Engineer: The target is large ribosomal RNA subunit accumulation protein YceD from Hylemonella gracilis: MNAYHPRHLDVAAFAGAGAVLERDDAQADFERVLAETDGRGADRAVHWRAEGERQEDASGHARHWLHLRAETVLSLTCQRCLEPVDMPLAVERSFRFVSTEAQAEIEDEESQEDVLAISREFDLLALVEDELLMELPLAPTHENCPSQPSFTVADADFKEIAEDKPNPFAALAALRPGKGGKG

The starting minibinder is: DDALRELLQLLKQMRQLVRRPTNGKLSEEALEELIAEVVKMADEEYAEVIKRQIEILLRIFRRRRQ

Folding the sequences together gives this model.
């Protein structure tokens, strides 16, 4: 029963068995999460639990579910004082795994549950990582910063920003579709 | 304050697009439109944190569409 590999999960088998995986993995095992903490707290645990479920609807069709819970405490950078701030994160989401044909029918917008493509090699750890990253606060801050930034010396900082600096969003343009010569 | 609230709403819509595997061509186009709107609304104060959030979301989007 515990032969499931979380990076190569056969989702239908996991759900059909009603299987459970529950682990504490180090934050260091989640490279994209660790990038957000600048390596701080690498030995802190990410506690996560995945529970598979097969359900039969009124028509007799099987529904394959994965119920995910994950929690950790990230040492993020306070956007006010730039010192570390501990931010607890918790995720609780259910995912329904469907065939590609059923995905094409899901055009309705207001689903509270995510739909993912069924897979025999699903990377569950990447899913945990994705969901934690999507729950990052936009601008983490202390309630009371341990040190207060000083703004009485603005000229020195102003000289650094007076150089011709690119638009901070310019790097995002490299992610757009190829730019052809337009007319 | 109202601008920040609208930015958070747009970021929420971006996360929903990333989370839901749909017809990929429409999702990519919709995501590009949301990114453009977020970039237009973001002032200098929020530019770096929003850029980082968008980078995170784009990487997830690309991986899930593989």
């Amino acid at each position: 029963m515990n032969a499931y590999h979380p990076r190569h999960l056969d989702v239908a088998a996991f759900a059909g068995a009603g299987a459970v995986l529950e682990r504490d993995d180090a934050q260091a095992d989640f490279e994209r999460v660790l990038a957000e903490t600048d390596g701080r707290g690498a030995d802190r645990a990410v506690h996560w639990r995945a529970e598979g479920e097969r359900q039969e609807d009124a028509s007799g069709h099987a529904r394959h579910w994965l119920h995910l819970r994950a929690e950790t405490v990230l040492s993020l950078t306070c956007q006010r004082c730039l010192e570390p701030v501990d931010m607890p994160l918790a995720v609780e989401r259910s995912f329904r795994f469907v065939s590609t044909e059923a995905q094409a029918e899901i055009e309705d917008e207001e689903s509270q549950e995510d739909v993912l493509a069924i897979s025999r090699e699903f990377d569950l750890l990447a899913l945990v990582e994705d969901e934690l990253l999507m729950e990052l606060p936009l601008a983490p801050t202390h309630e009371n910063c341990p040190s207060q930034p000083s703004f009485t010396v603005a000229d020195a900082d102003f000289k650094e920003i007076a150089e011709d600096k690119p638009n901070p969003f310019a790097a995002l343009a490299a992610l757009r579709p190829g730019k052809g010569g337009k007319g | 304050d109202d601008a920040l609230r609208e930015l958070l709403q747009l970021l929420k819509q971006m996360r929903q697009l990333v989370r839901r595997p749909t017809n990929g061509k429409l999702s990519e186009e919709a995501l590009e439109e949301l990114i453009a709107e977020v970039v237009k609304m973001a002032d200098e104060e929020y530019a770096e944190v929003i850029k980082r959030q968008i980078e995170i979301l784009l990487r997830i989007f690309r991986r899930r569409r593989q």

Analyst: All structures and outcomes here are computed predictions, not measurements.

Engineer: Does the binder with p.Glu33Ser, p.Met41Leu and p.Val49Ala outperform the starting design?

Analyst: Yes, it is predicted to bind better, and it becomes the working design. In helix 3, the smaller Ala49 keeps target Leu138 but releases target Gln79. The pose shifts, with binder Glu45 making a backbone hydrogen bond to Gln79 and binder Tyr46 meeting target Ala139. Trimming the valine may allow this, though the helix 2 edits, neither in steady contact, could contribute.

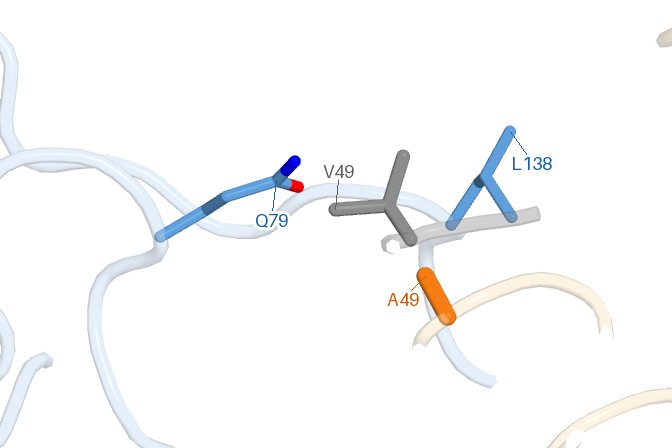
The p.Val49Ala edit near target Gln79 and Leu138, with the old side chain gray, the new one orange and target residues blue. Throughout, dashed lines are the polar contacts of just the one model drawn; the text goes by what most predictions agree on, which may be fewer bonds.

Engineer: What do p.Leu41Trp, p.Glu44Thr, p.Gln53Trp and p.Ile56His do to the interaction?

Analyst: They loosen it in the prediction. Binder Gln53, in helix 3, hydrogen-bonds to the backbone of target Leu136 and Pro137, whereas tryptophan only grazes that stretch. Binder His56 gains a hydrogen bond to target Glu36, but binder Arg64 loses its salt bridge to target Asp130. A bulky ring probably suits this backbone site less than an amide does.

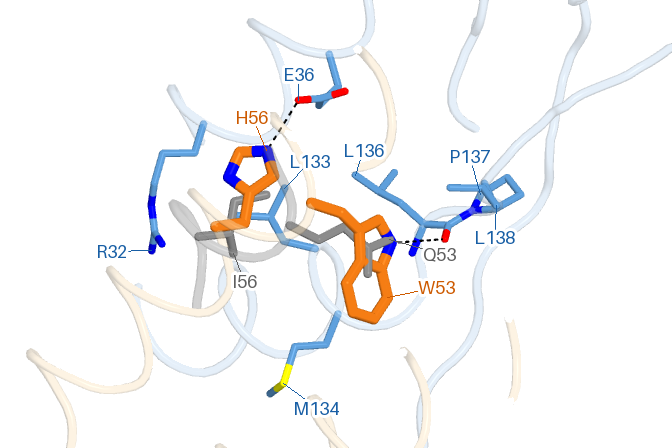
The p.Ile56His and p.Gln53Trp edits, with target Glu36, Leu133, Leu136 and Pro137.

Engineer: Do p.Ile35Glu, p.Leu41Phe and p.Glu44Asp make the binder stick better?

Analyst: No, predicted binding worsens. These positions, in helix 2 and the following loop, have no stable target contact before or after, so direct contacts don't explain it. The binder does shift, separating its Glu45 from target Gln79 and its Lys51 from target Leu172.

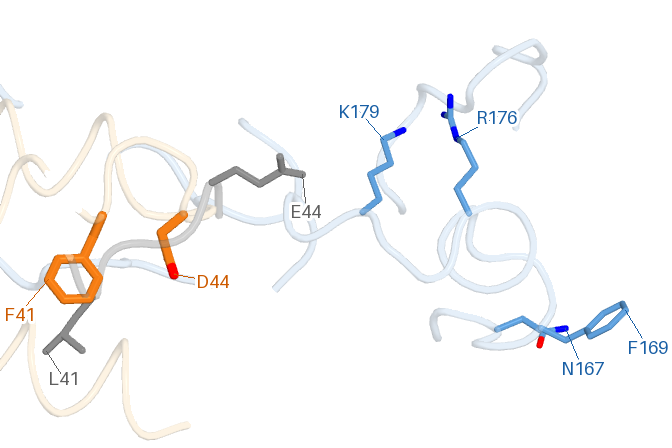
The p.Glu44Asp and p.Leu41Phe edits, with target Asn167, Phe169, Arg176 and Lys179.

Engineer: Are p.Arg20Tyr, p.Gln53Trp, p.Arg63Thr and p.Arg64Asn favourable or unfavourable for binding?

Analyst: Strongly unfavourable in the prediction, with no reliable placement of the binder. In the working design, loop residue Arg20 rests on target Gln112. At the end of helix 3, Arg63 and Arg64 pair with target Asp130, and Arg64 also with target Glu131. Neutral replacements cannot make those salt bridges, a plausible cost alongside losing binder Gln53.

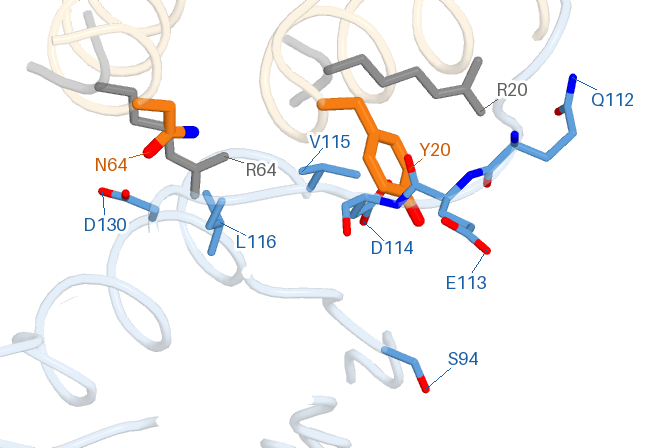
The p.Arg20Tyr and p.Arg64Asn edits laid onto the earlier pose, with target Gln112, Leu116 and Asp130.

Engineer: How does a variant with p.Arg19Phe, p.Pro21His and p.Arg63His fare against the target?

Analyst: It is predicted to fare far worse than the working design, and its pose is uncertain. Binder Arg19, in helix 1, normally bridges to target Glu131 and Glu135, while loop residue Pro21 sits against target Ile106 and Val115. Removing binder Arg19 and Arg63 together probably deprives the target's acidic helix of charge partners.

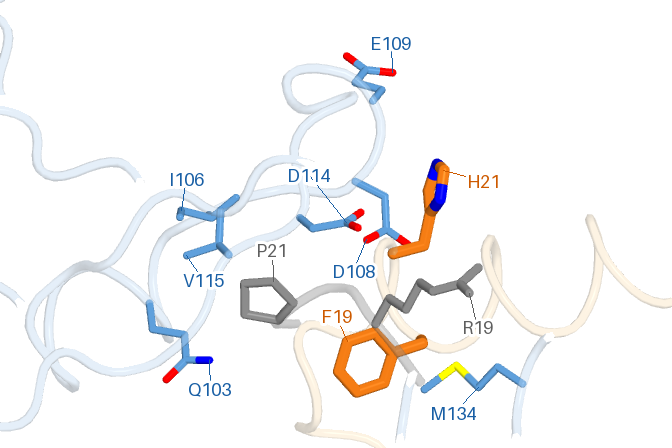
The p.Arg19Phe and p.Pro21His edits laid onto the earlier pose, with target Ile106, Val115 and Met134.

Engineer: With p.Pro21Gln, p.Thr22Ser and p.Lys40Arg, does binding match, exceed or fall short of the working design's?

Analyst: Predicted binding matches it, so the edits are not kept. Unlike proline, binder Gln21 has a backbone NH, and it pairs with the backbone of target Val115 while also hydrogen-bonding to target Ala117. Binder Ser22 skims target Asp108 as threonine did, and position 40 stays unengaged. Losing the bond from binder Glu45 to target Gln79 may offset the gains.

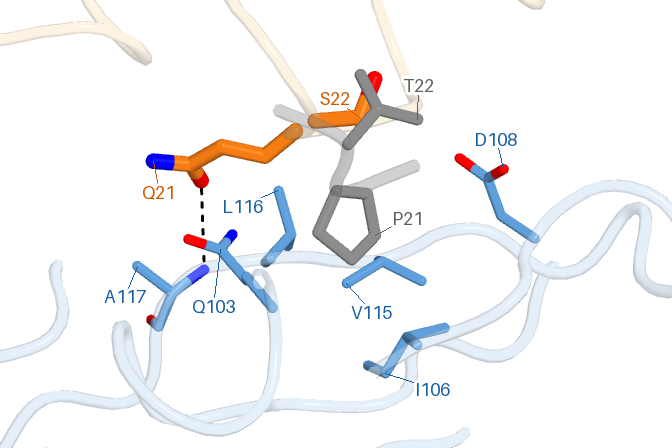
The p.Pro21Gln and p.Thr22Ser edits, with target Asp108, Val115, Leu116 and Ala117.

Engineer: Does a variant with p.Leu11Ile, p.Ile35Val, p.Arg52Lys and p.Arg63Tyr outperform the working design?

Analyst: No, it is predicted to underperform badly. Binder Lys52 keeps the salt bridge to target Glu36 but loses arginine's packing, and Ile11 in helix 1 hardly reaches target Leu138. Binder Tyr63 gives up the salt bridge to target Asp130, while position 35 still has no stable contact. Several losses may add up as the pose shifts.

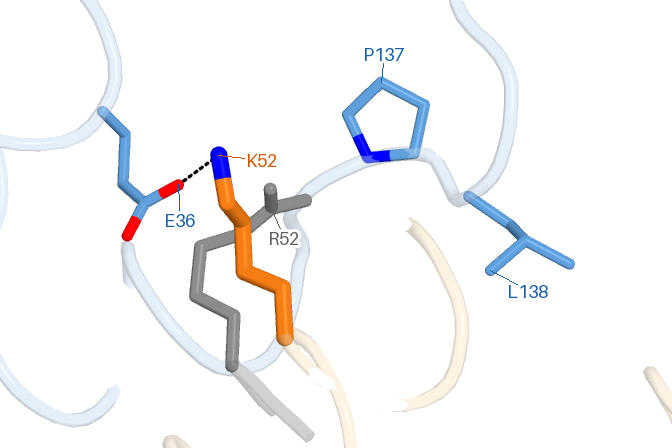
The p.Arg52Lys edit, with target Glu36, Pro137 and Leu138.

Engineer: Say what p.Pro21Leu, p.Thr22Asn, p.Glu48Pro and p.Ile50Ala do to the interaction.

Analyst: They tighten the modelled interaction, and all four enter the working design. In the binder's loop, Leu21 leaves target Ile106 and spreads across target Gln103, Val115, Leu116 and Ala117, while Asn22 meets target Glu107. In helix 3, Ala50 settles against target Phe169, where isoleucine only brushed target Leu138, and Pro48 makes no lasting contact. Leucine plausibly suits the target's hydrophobic strand, but no edit is isolated.

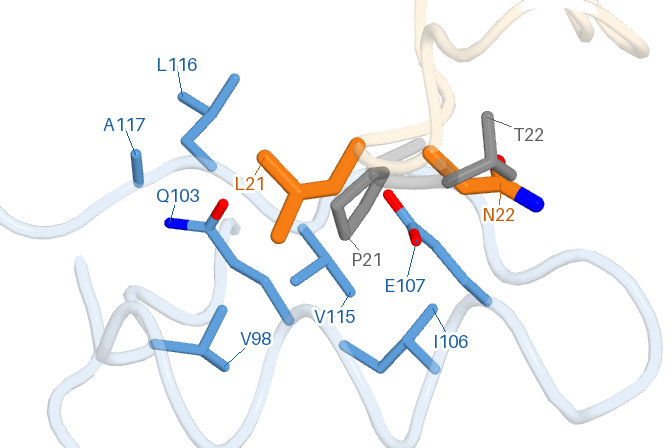
The p.Pro21Leu and p.Thr22Asn edits, with target Gln103, Glu107, Val115, Leu116 and Ala117.

Engineer: Do p.Leu8Glu, p.Gln16His and p.Asn23Asp help the binder stick?

Analyst: No, predicted binding stays roughly level, and the working design stands. In helix 1, Glu8 still lies against target Leu138, perhaps through its methylene groups, and Leu4 joins it. Binder His16 loses glutamine's contact with target Glu113, and Asp23 in the loop only grazes target Glu107.

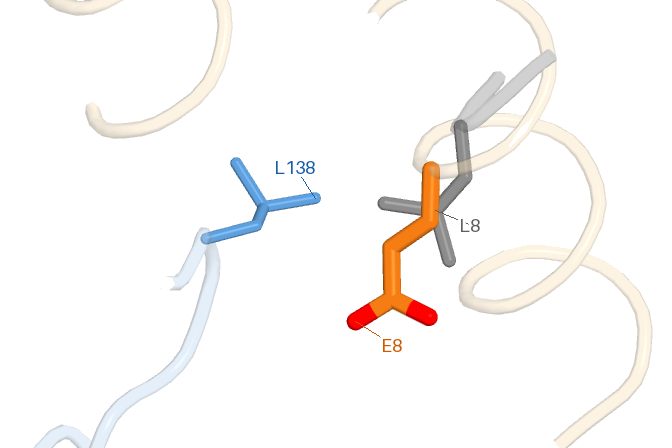
The p.Leu8Glu edit, with target Leu138.

Engineer: State whether p.Leu21Ile, p.Glu44Asp and p.Arg62Lys are favourable or unfavourable.

Analyst: Neither; they look neutral in the prediction and are not kept. Binder Ile21 preserves most of leucine's packing, and position 44 remains unengaged. Binder Lys62 loses arginine's hydrogen bonds to the backbone of target Leu175 and Arg176, suggesting those bonds are dispensable here.

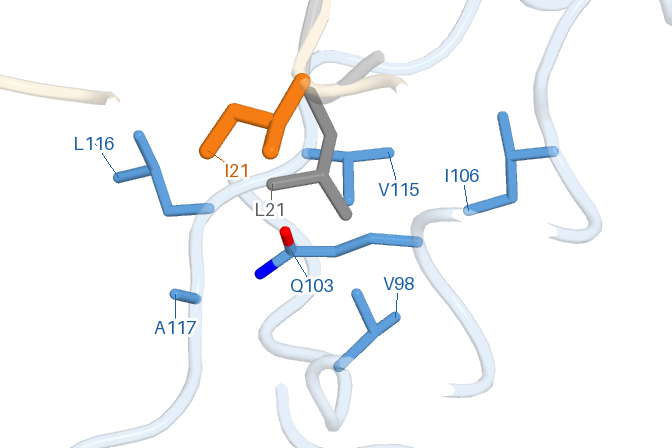
The p.Leu21Ile edit, with target Gln103, Val115, Leu116 and Ala117.

Engineer: How does a variant with p.Val39Met, p.Ala47Lys and p.Leu58Met fare?

Analyst: About equally in predicted binding, so the working design stays. Binder Val39 and Ala47 rest on target Phe169, and binder Leu58 on target Leu175 and Pro177. The pose shifts and none of the replacements holds a contact. The contacts don't explain the tie, though this end of the target may be forgiving.

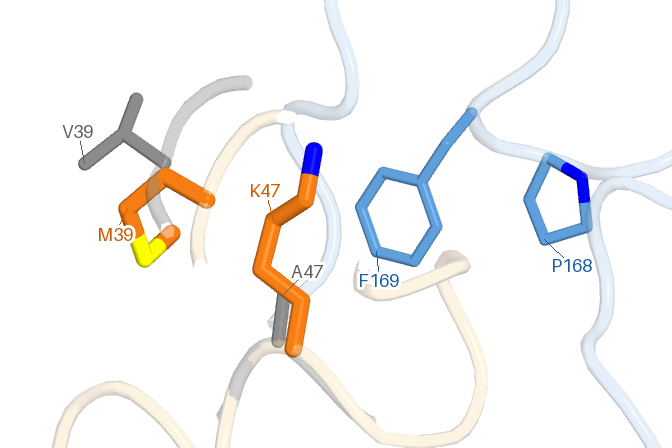
The p.Ala47Lys and p.Val39Met edits, with target Pro168 and Phe169.

Engineer: With p.Arg15Asn, p.Ala47Gly, p.Ile54Leu and p.Leu57Met, does the binder retain, exceed or fall short of the working design's binding?

Analyst: It falls far short in the prediction and adopts a different pose. Binder Arg15 and Leu57 both press on target Met134, but Asn15 lets go and Met57 scarcely reaches it. Binder Leu54 loses isoleucine's hold on target Phe169 and Leu172, while Gly47 only brushes target Phe158. Side-chain shape may matter on this face, and glycine may also destabilise helix 3.

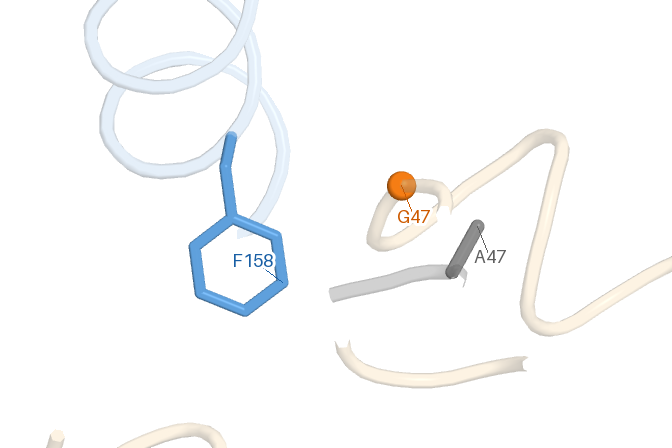
The p.Ala47Gly edit near target Phe158, with the old binder laid onto the new pose.

Engineer: Does a variant with p.Arg19Gln, p.Ala36Val and p.Ala47Lys outperform the working design?

Analyst: No, it is predicted to underperform. Binder Gln19 hydrogen-bonds to target Arg93 and avoids arginine's like-charge approach, but forfeits the salt bridges to target Glu131 and Glu135. Binder Val36 and Lys47 hold no contacts. Since p.Ala47Lys also appears in a neutral round, the missing bridges are a likelier cause, though Val36 is not excluded.

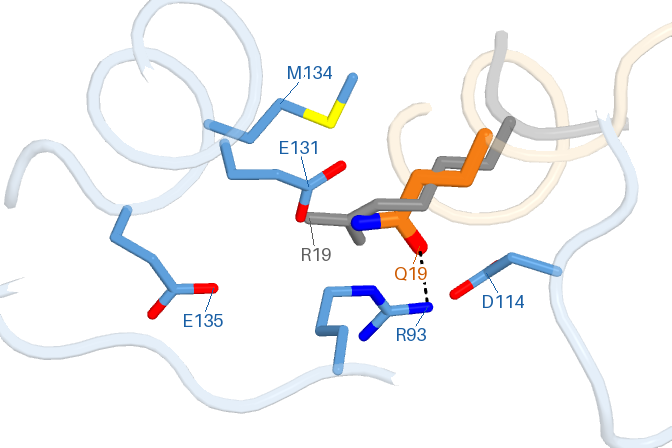
The p.Arg19Gln edit, with target Arg93, Glu131, Met134 and Glu135.

Engineer: What do p.Ile35Ala, p.Ile54Ala and p.Arg62Glu do to the interaction?

Analyst: They loosen the computed interaction. Binder position 35 loses target Arg176, position 54 loses target Phe169 and Leu172, and position 62 loses its bonds to the target backbone. The round with lysine at 62 tolerates losing those bonds, so the shortened hydrophobic side chains or the reversed charge seem more likely causes.

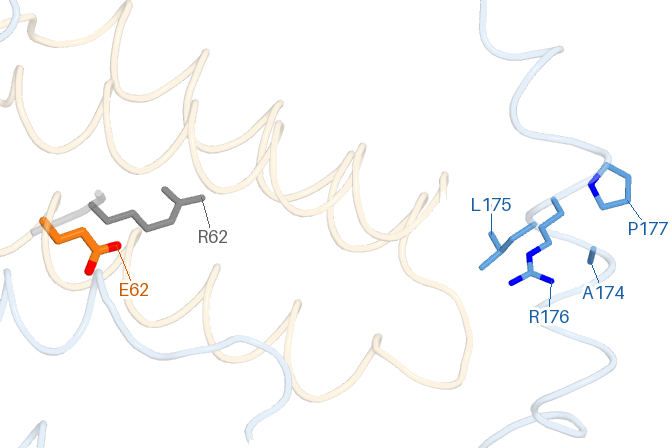
The p.Arg62Glu edit, with target Leu175, Arg176 and Pro177.

Engineer: Does the binder stick better with p.Leu21Lys, p.Val39Gly, p.Ile60Leu and p.Arg64Glu?

Analyst: No, predicted binding is much worse, and no dependable pose emerges. Binder Glu64 would face target Asp130 and Glu131, probably turning attraction into repulsion. The other edits alter the binder's packing sites: Leu21 on the target strand, Val39 on target Phe169, and Ile60 on target Asp130 and Met134. Their shares cannot be separated.

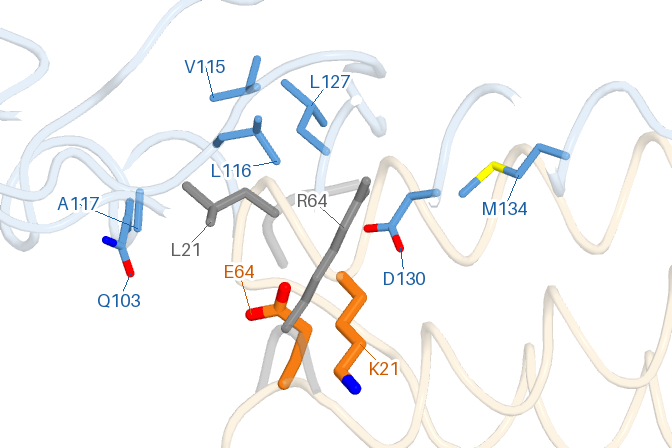
The p.Leu21Lys and p.Arg64Glu edits laid onto the earlier pose, with target Val115, Leu116 and Asp130.

Engineer: Are p.Leu7Ile, p.Val39Ile, p.Glu44Met and p.Ala47Tyr favourable or unfavourable?

Analyst: Strongly unfavourable for predicted binding. Binder Ala47 fits against target Pro168 and Phe169, whereas tyrosine lies on target Ala162 in a shifted pose. Binder Ile39 loses Phe169, Ile7 hardly reaches target Leu138, and Met44 only skims the region around target Phe158. The large ring may displace the binder, though an earlier round loses similar Phe169 contacts without penalty.

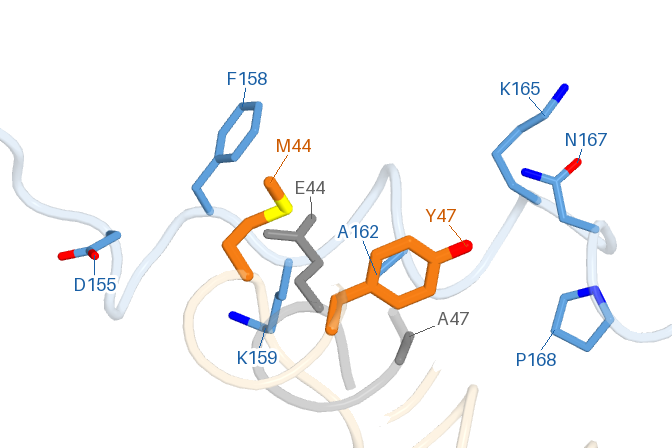
The p.Ala47Tyr and p.Glu44Met edits, with target Phe158, Ala162 and Pro168.

Engineer: Which design comes out best overall?

Analyst: The predictions favour the one combining p.Glu33Ser, p.Met41Leu and p.Val49Ala with p.Pro21Leu, p.Thr22Asn, p.Glu48Pro and p.Ile50Ala. Its interface is modelled with confidence, and its sequence is: DDALRELLQLLKQMRQLVRRLNNGKLSEEALESLIAEVVKLADEEYAPAAKRQIEILLRIFRRRRQ

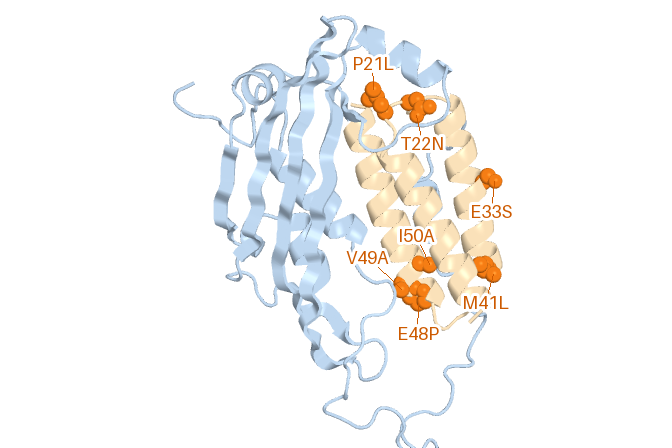
The whole final complex, with the target pale blue, the binder pale orange and side chains that differ from the start as orange spheres.

Engineer: What does this target want from a binder?

Analyst: The edits come in groups, so these lessons are inferences. The predictions favour arginines at binder positions 19, 63 and 64, facing target Asp130, Glu131 and Glu135; every round replacing one does worse. Beside them, binder Arg15, Leu57 and Ile60 cover target Met134. Binder Gln53 offers an amide to the target backbone, helix 1 leucines meet target Leu138, and binder Ile54 lies on target Phe169 and Leu172.

They also favour leucine or isoleucine at binder position 21, against the target strand, and small residues at 49 and 50. Glutamate at 8 and lysine at 62 appear tolerated. They argue against neutralising or reversing those three arginines, placing aromatic rings at 41, 47 or 53, and replacing binder Ile35 or Ile54, even with similar side chains.